This handout follows a nanobody being edited against the Activator of Hsp90 ATPase 1 family protein from Eubacterium; the sequence used may be one domain of it. The family is named for a co-chaperone that stimulates the ATPase activity of Hsp90.

Target sequence: MYNFNIEPSQIKLFMNKLLIENSFDDFELRECTIATKATFSIDGKFNKDWNENENKVFCNWSEIRPLTFEIIKGKQKPLYMKYVFAYSDEKALTFHPNAKACFVNIVFKNDVVTVSTGTAQIEFSMNHDLDQVWDSFVSEFFKALGITEVK

The binder is a single-domain antibody (VHH) of 124 residues, numbered here straight along its chain rather than by an antibody scheme. Its three variable loops are CDR1, CDR2 and CDR3.

Starting binder sequence: QVQLVESGGGLVQAGGSLRLSCAASRRGFIFFVVAWFRQAPGKEREFVAKIAWRSGLTTYGDSVKGRFTISRDKGKNTVYLQMDSLKPEDTAVYYCAASTRPNLDSSESAYDYWGQGTQVTVSS

Predicted starting complex, target first:
Amino acid sequence: MYNFNIEPSQIKLFMNKLLIENSFDDFELRECTIATKATFSIDGKFNKDWNENENKVFCNWSEIRPLTFEIIKGKQKPLYMKYVFAYSDEKALTFHPNAKACFVNIVFKNDVVTVSTGTAQIEFSMNHDLDQVWDSFVSEFFKALGITEVK
Amino acid sequence: QVQLVESGGGLVQAGGSLRLSCAASRRGFIFFVVAWFRQAPGKEREFVAKIAWRSGLTTYGDSVKGRFTISRDKGKNTVYLQMDSLKPEDTAVYYCAASTRPNLDSSESAYDYWGQGTQVTVSS
């Protein structure tokens, strides 16, 4: 398990990369909760009846991101936000042969953004190689965005 | 910065073999997938093979499956394309390409970095 806070002076920069730019767009969305005046919940599950030509279980962030910006824009900060992003199946296998899914969790609460990681294994293993490969990737991913990690 | 440089191209007779190399100047934990593409005169660039840098997972285009092998050496920041049982229709400029995201798409648009290409000519 790897977790960190985003440098407080960089929270606006981070929110632009998450909500406006395309930095997270190829992740699948597993969960999104945004609490403003009301609580908005998006489960990320792809509705096949909407587009039968796509063979996927979860939407990409690119498909949902514009809606979330509309919910959040305004003068007041959200009370709470949670984003669960993942790579799964064939994309997860590009990290490690035992990877079923690789997760990045992002929580905004009390003016703090906390990022945490997780993985799901195809087969049970006491080996931590998958977590190490994924945690290294996530650390480099946020570094490439110009984000400073605070522990 | 990442620089991609191909080498190992040349003239070979049908049925022969060549090994192409693609050198990356920096170890790429930000490079996720490395691929080979090729372009014959008058044709569009076509996907040949790709390898996931971290896991070693490989994928091949249908026209080269069974004849070509992609591999990597992390210590040398190098990707190889071993081409066996070469045919005249394999004649093309071969390009090395790299992405920084999990890329399952074989299209050119999925790759951010490209080499200059190396000519492979297979004579009958």
């Amino acid at each position: 398990m790897y977790n960190f806070n985003i440098e407080p002076s960089q929270i606006k920069l981070f929110m632009n990369k998450l909500l406006i730019e395309n930095s997270f767009d190829d992740f699948e969305l597993r969960e999104c909760t945004i609490a403003t005046k009301a609580t908005f919940s998006i489960d990320g599950k792809f509705n096949k009846d909407w587009n039968e030509n796509e063979n996927k279980v979860f939407c990409n962030w690119s498909e949902i991101r514009p809606l979330t910006f509309e919910i959040i824009k305004g003068k007041q900060k959200p009370l709470y936000m949670k984003y669960v992003f993942a790579y799964s199946d064939e994309k997860a296998l590009t990290f490690h042969p035992n990877a079923k899914a690789c997760f990045v969790n992002i929580v905004f609460k009390n003016d703090v953004v906390t990022v945490s990681t997780g993985t799901a294994q195809i087969e049970f293993s006491m080996n931590h190689d998958l977590d190490q490969v994924w945690d290294s990737f996530v650390s480099e991913f946020f570094k490439a965005l110009g984000i400073t990690e605070v522990k | 910065q990442v620089q991609l440089v191909e080498s190992g191209g040349g003239l070979v007779q049908a049925g022969g073999s060549l090994r192409l190399s693609c050198a990356a100047s920096r170890r790429g934990f930000i490079f996720f997938v490395v691929a080979w593409f090729r372009q014959a005169p008058g044709k569009e660039r076509e996907f040949v093979a790709k390898i996931a840098w971290r896991s070693g997972l490989t994928t091949y285009g249908d026209s080269v499956k069974g004849r070509f092998t992609i591999s990597r050496d992390k210590g040398k920041n190098t990707v190889y394309l071993q081409m066996d049982s070469l045919k005249p229709e394999d004649t093309a400029v071969y390009y090395c390409a790299a992405s920084t995201r999990p890329n399952l798409d074989s299209s050119e648009s999925a790759y951010d970095y490209w080499g200059q290409g190396t000519q492979v000519t297979v004579s009958s």

The site on the target combines two stretches. One runs from Lys91 to Phe95, with Tyr87 on a strand and Asp26 on a loop close by. The other is a helix whose Val133, Phe137, Phe141 and Ala144 offer greasy surface, with the acidic Glu140 among them. A binder therefore meets aromatic and aliphatic patches broken up by a few charges.

In the starting design, CDR1 places Phe32 against Phe95 and Phe137, CDR2 lies along Leu93 to His96, and CDR3 reaches Asp26, Tyr87, Glu90 and Lys91. Structures and binding outcomes alike come from computation; nothing here was measured at the bench.

Each design below edits the template, meaning the best design so far. An edit that improves the prediction joins the template; otherwise the template stays as it is.

Q: Leu57 sits near the end of CDR2. What does Leu57Pro do?

A: The design is far less likely to bind, by the model, and the template stays. Leu57 rests against the target's Leu93 in the template, while with Pro57 the model finds no placement it trusts. Proline stiffens a backbone, so the loop may no longer hold its shape.

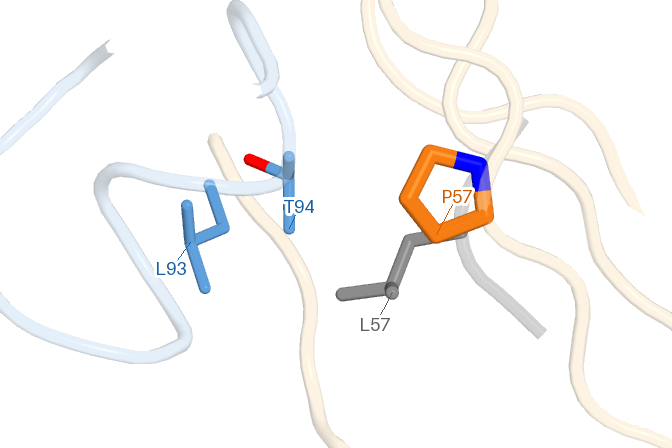
Leu57Pro, with the old side chain in gray, the new one in orange and the target's Leu93 and Thr94 in blue. Here and below, any dashes link polar atoms that lie close in one sampled model; the description keeps to bonds found in a majority of the models.

Q: Pro102 is in CDR3. What follows from Pro102Trp?

A: The modelled interface deteriorates badly, so Pro102 is kept. This compact residue touches the target's Tyr87, Lys91 and Phe95. With Trp102 no dependable pose emerges, perhaps because so large a side chain doesn't fit where proline did.

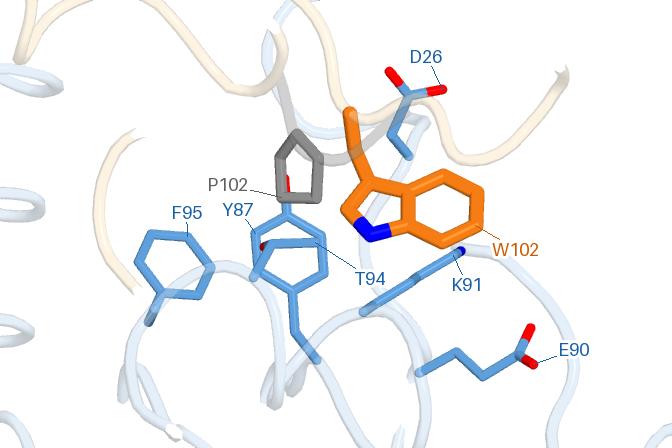
Pro102Trp beside the target's Tyr87, Lys91 and Phe95.

Q: Two CDR2 residues change together: Ser55Pro/Leu57Ile. How does the pair fare?

A: It is a much poorer predicted binder, and the template is unchanged. Ser55 has a side-chain hydrogen bond to the backbone of the target's Leu93 and a backbone-to-backbone one with Thr94, and it also touches Thr94 and His96. Leu57 leans on Leu93. The double edit leaves the binder without a reliable placement. Proline has no backbone N-H to offer, which may hurt at 55, but the two edits can't be separated.

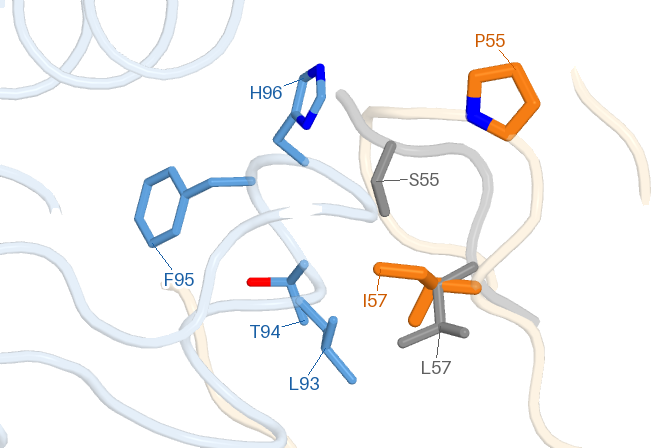
Ser55Pro/Leu57Ile laid onto the earlier design's pose, near the target's Leu93, Thr94 and His96.

Q: Leu104 lies in CDR3. What does Leu104Tyr do?

A: This edit is predicted to stabilize the complex, and Tyr104 joins the template. Both side chains meet the target's Glu90 and Thr94, so the list of partners doesn't explain the gain. Contacts from Arg101 to Asp26 and from Pro102 to Lys91 even drop out. Tyrosine's larger, aromatic side chain may simply cover more surface.

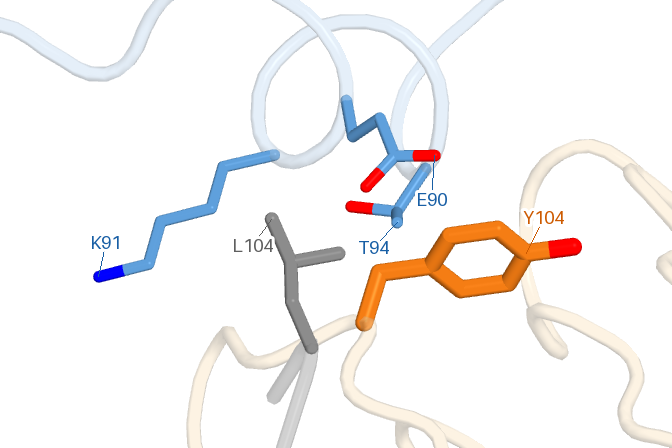
Leu104Tyr facing the target's Glu90 and Thr94.

Q: Neighbors in CDR2 change together: Arg54Phe/Ser55Gly. Better or worse?

A: The design is a better predicted binder, and both edits enter the template. Arg54 touched the target's Phe95 and formed a salt bridge with Glu140; Phe54 now lies against Phe95, Phe137 and Glu140. Gly55 gives up the serine's side-chain hydrogen bonds but keeps the backbone one with Thr94. Elsewhere, the binder's Arg26 forms a salt bridge with Glu140 and Ile30 reaches Phe137 and Glu140, while Leu57 lets go of Leu93. An aromatic ring plausibly suits this greasy patch, though the edits came as a pair and neither can claim the gain.

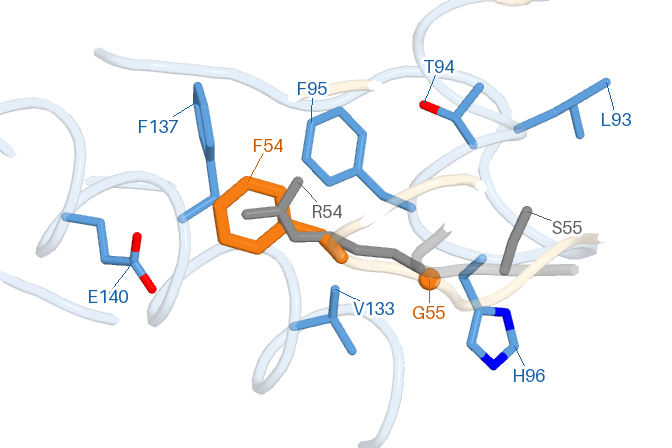
Arg54Phe/Ser55Gly near the target's Phe95, Phe137 and Glu140.

Q: CDR1 and CDR2 each take an edit: Ile30Tyr/Gly55Val. What happens?

A: Binding becomes far less likely, by the model, and neither edit is carried forward. Ile30 sits among the target's Phe137, Glu140, Phe141 and Ala144, and Gly55 holds its backbone hydrogen bond with Thr94. The model can't place the edited binder with any confidence. Both new side chains are bulkier than the old, so crowding is possible at either position.

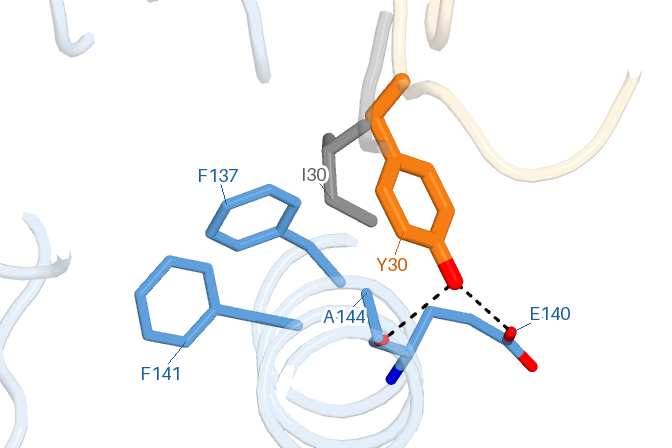
Ile30Tyr near the target's Phe137, Glu140, Phe141 and Ala144.

Q: Ala52 is in CDR2. What does trimming it, Ala52Gly, do?

A: The edit is predicted to destabilize the complex severely, and Ala52 stays. Its small methyl group touches the target's Thr94. Glycine lacks that group, and the pose is no longer trustworthy. Losing the contact and gaining a more flexible backbone may both matter.

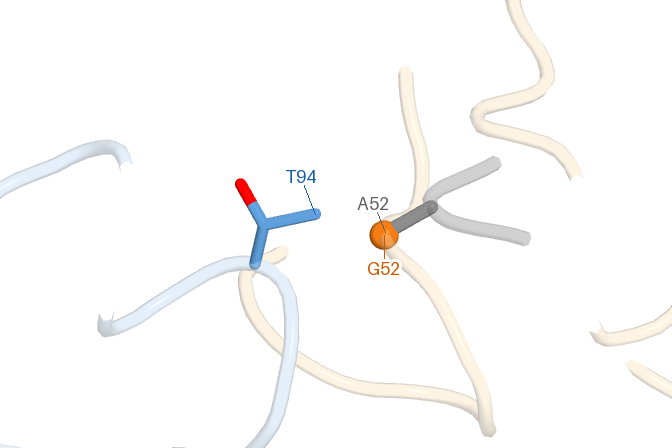
Ala52Gly beside the target's Thr94.

Q: Position 55 of CDR2 now holds glycine. What does Gly55Met do?

A: The modelled interface deteriorates sharply, and the template keeps Gly55. Glycine's one listed contact is the backbone hydrogen bond with the target's Thr94. With methionine there, the model offers no pose to rely on. A long side chain may be too much for this spot.

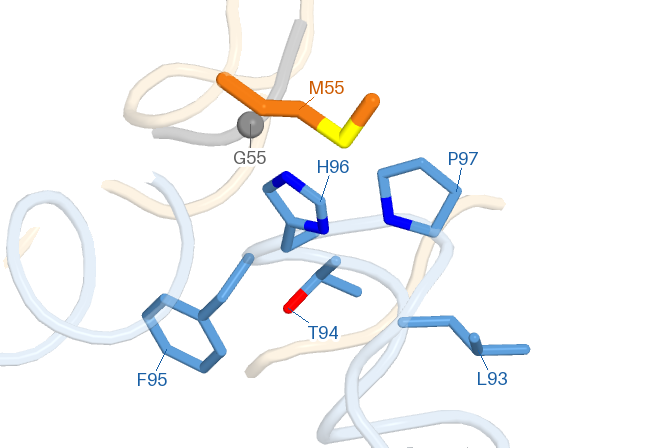
Gly55Met near the target's Leu93, Thr94, Phe95 and His96.

Q: What if the side chain at 55 is charged, as in Gly55Lys?

A: This is a far poorer predicted binder, so the template stands. The starting point is the same backbone hydrogen bond with the target's Thr94, and again no believable placement results. Lysine adds both length and positive charge, and its length alone could be a problem.

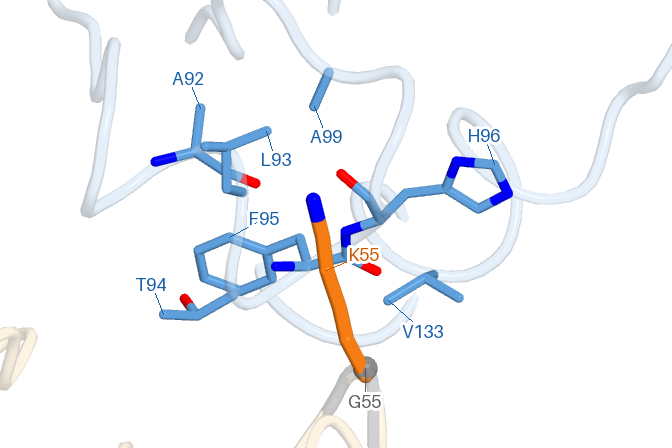
Gly55Lys laid onto the earlier design's pose, near the target's Thr94, Phe95 and His96.

Q: Gly55Gln brings a polar, uncharged side chain to the same position. How does it do?

A: It is much less likely to bind, by the model, and isn't kept. Here the new contacts can be read: Gln55 reaches the target's Phe95 and Pro97, but the backbone hydrogen bond with Thr94 is gone. So are contacts from Phe32 to Tyr87, Ala52 to Thr94 and Pro102 to Asp26. Making room for the side chain may shift the binder, costing more than it gains.

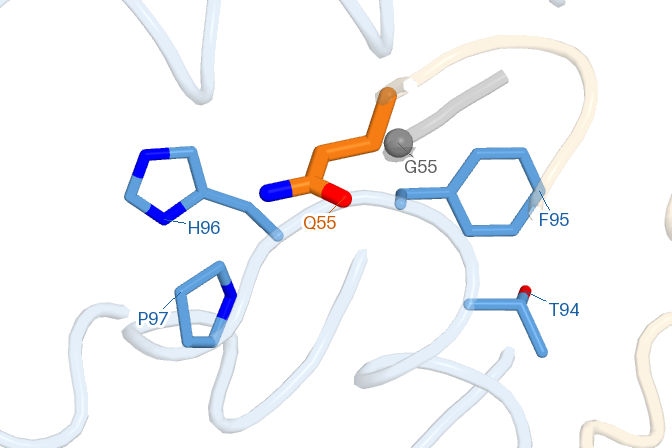
Gly55Gln near the target's Thr94, Phe95 and Pro97.

Q: Back in CDR3, what does Tyr104Ser do?

A: The design is a poorer predicted binder, and Tyr104 remains. Tyrosine rests against the target's Thr94; the short serine only just comes near Glu90. The backbone hydrogen bond between Gly55 and Thr94 disappears too. Serine is probably too small to cover the surface that tyrosine does.

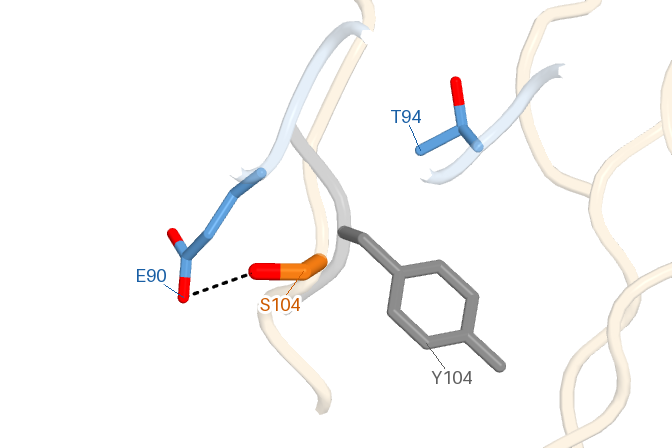
Tyr104Ser near the target's Glu90 and Thr94.

Q: Position 52 can also be enlarged. What does Ala52Ile do?

A: The modelled interface collapses in confidence, a far worse result, and Ala52 is retained. Alanine touches the target's Thr94, whereas the isoleucine version has no pose the model stands behind. The branched side chain may be too bulky for a space that alanine fits.

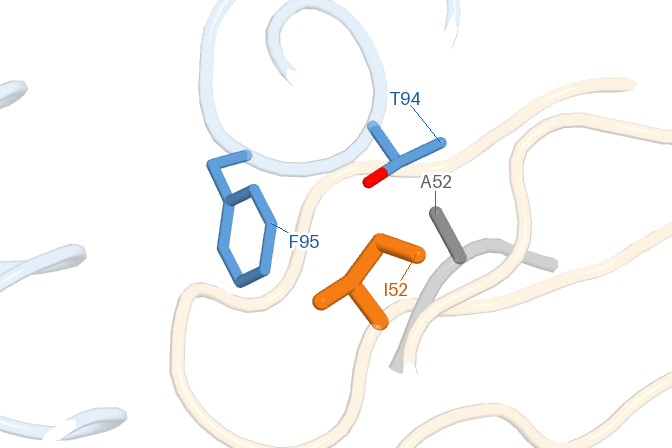
Ala52Ile near the target's Thr94 and Phe95.

Q: In CDR1, Ile30Val removes a single carbon. Does it matter?

A: Yes: the edit is predicted to stabilize the complex, and Val30 joins the template. Isoleucine touched the target's Phe137, Glu140, Phe141 and Ala144; valine keeps all but Ala144. A lost contact can't account for a gain, but the slightly smaller side chain may sit with less crowding.

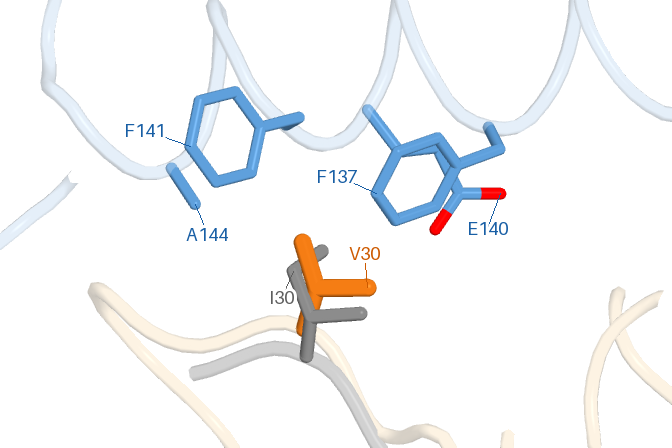
Ile30Val near the target's Phe137, Glu140, Phe141 and Ala144.

Q: CDR1 and CDR2 change together in Phe29Ser/Leu57Lys. What is the result?

A: The pair is less likely to bind, by the model, and the template doesn't change. Residue 29 comes only marginally close to the target's Ala144 before and after, and residue 57 has no lasting contact in either version. The contacts therefore don't explain the decline, nor which edit causes it.

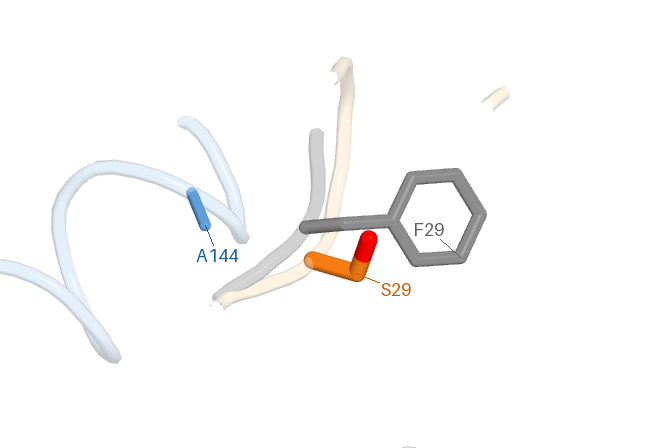
Phe29Ser near the target's Ala144.

Q: Two CDR1 residues change: Gly28Ala/Phe32Ser. What becomes of the interface?

A: It deteriorates greatly in the model, and both edits are dropped. Phe32 lies against the target's Tyr87 and Phe137, while Ser32 keeps only a faint approach to Phe137. Residue 28 loses its slight contact with Ala144. Val30 parts from Phe141, Gly55 loses its hydrogen bond with Thr94, and Pro102 trades Asp26 for Phe95, as Arg101 picks up Asp26. Swapping an aromatic ring for a small polar group likely hurts, though Gly28Ala may contribute.

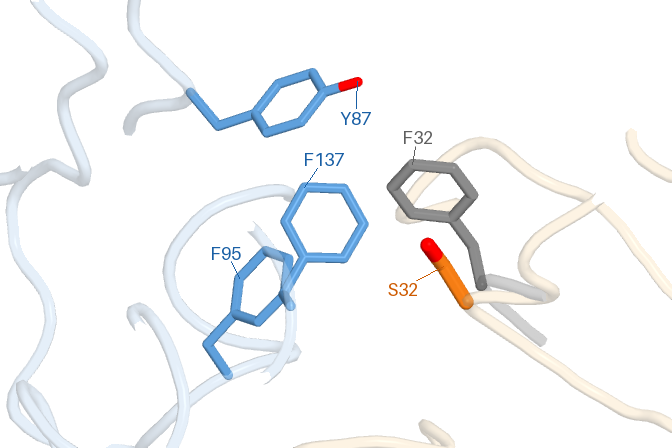
Phe32Ser near the target's Tyr87, Phe95 and Phe137.

Q: What does Leu57Lys do on its own?

A: Alone, it is predicted to destabilize the complex strongly, and Leu57 stays. Neither side chain has a lasting target contact, yet Ala52's contact and Gly55's hydrogen bond, both with the target's Thr94, are lost. The effect may pass through the loop itself; the contacts don't show how.

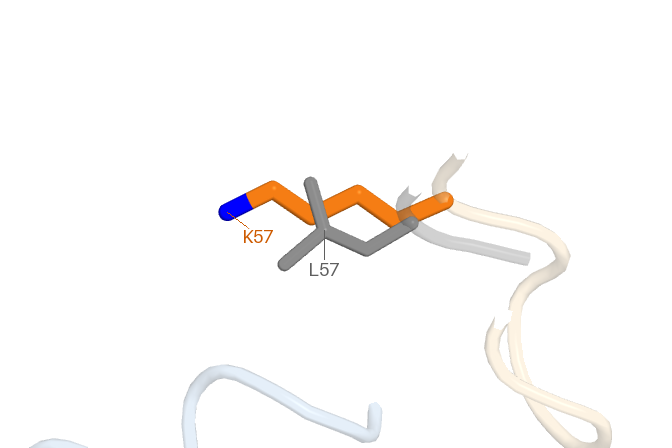
Leu57Lys, with no target residue close enough to be drawn.

Q: Tyr111 is late in CDR3. What does Tyr111Phe, the loss of one hydroxyl, do?

A: It makes a poorer predicted binder, and Tyr111 is kept. Neither residue has a lasting contact with the target, so the interface offers no explanation. The hydroxyl may help within the binder, but that is a guess.

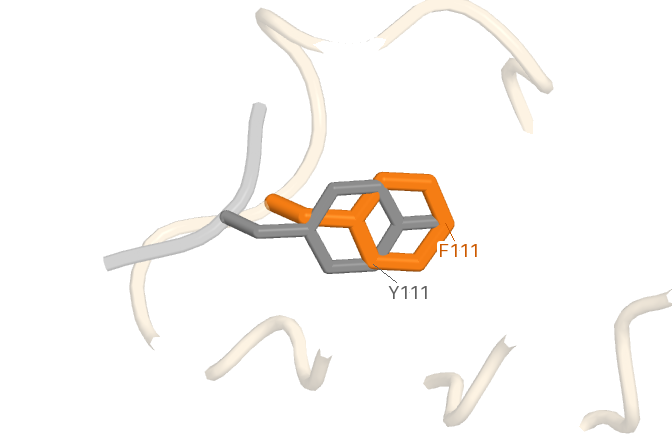
Tyr111Phe, with no target residue close enough to be drawn.

Q: Phe32Tyr/Phe54Arg changes an aromatic residue in CDR1 and another in CDR2. How does it fare?

A: The design is far less likely to bind, by the model, and the template holds. Phe32 meets the target's Tyr87 and Phe137, and Phe54 meets Phe95, Phe137 and Glu140. After the edits no pose is credible. Both add polarity beside a greasy patch, which may be unfavorable, but their effects can't be told apart.

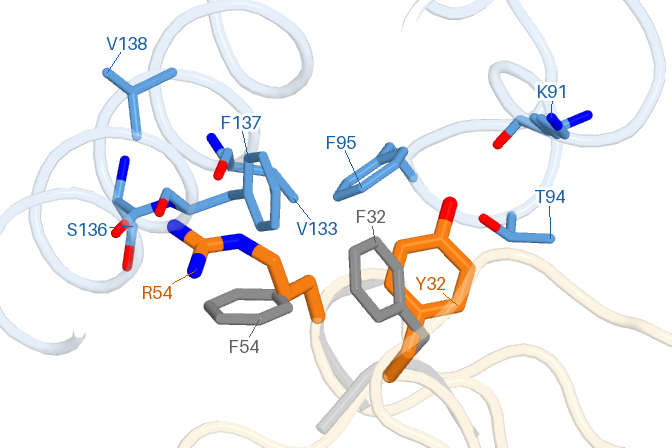
Phe32Tyr/Phe54Arg laid onto the earlier design's pose, near the target's Phe95 and Phe137.

The best design overall is thus the template with Ile30Val, Arg54Phe, Ser55Gly and Leu104Tyr. It is a far better predicted binder than the starting design, and its modelled interface is confident.

Final binder sequence: QVQLVESGGGLVQAGGSLRLSCAASRRGFVFFVVAWFRQAPGKEREFVAKIAWFGGLTTYGDSVKGRFTISRDKGKNTVYLQMDSLKPEDTAVYYCAASTRPNYDSSESAYDYWGQGTQVTVSS

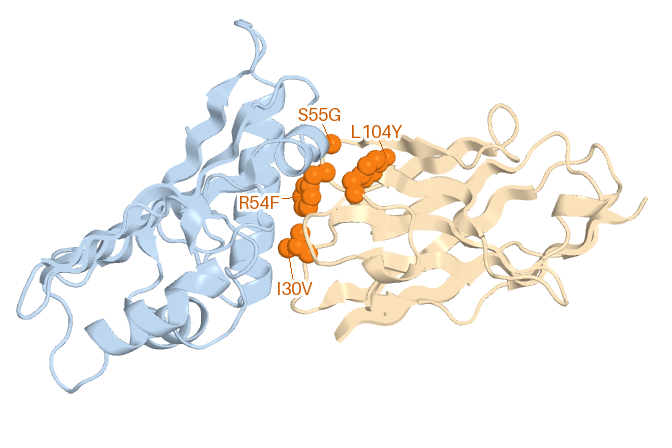
The whole final complex, with the target in pale blue, the binder in pale orange and the side chains that differ from the start as orange spheres.

What does this target want from a binder? The predictions favor greasy side chains facing its helix. Phe32 covers Tyr87 and Phe137, and Phe54 covers Phe95, Phe137 and Glu140. Replacing Phe32 went badly both times, but always alongside another edit, and Phe54 arrived with Gly55, so the case for each ring is suggestive rather than proven. At 30 a medium-sized aliphatic residue is favored, with valine ahead of isoleucine. Tyrosine failed there, though only together with Gly55Val. Nearby, Arg26 supplies a positive charge for Glu140.

Along Thr94 the predictions favor small residues. Alanine at 52 beats both glycine and isoleucine. At 55, glycine keeps a backbone hydrogen bond with Thr94, and methionine, lysine and glutamine each fare far worse alone. Serine was workable in the starting design, so the warning is chiefly against longer side chains.

In CDR3, tyrosine at 104 is favored over leucine and serine, and Pro102, which meets Asp26, Tyr87 and Lys91, shouldn't become tryptophan. Residues without a lasting contact still count: the predictions favor keeping Leu57 over proline or lysine, and Tyr111 over phenylalanine, even though the interface doesn't show why.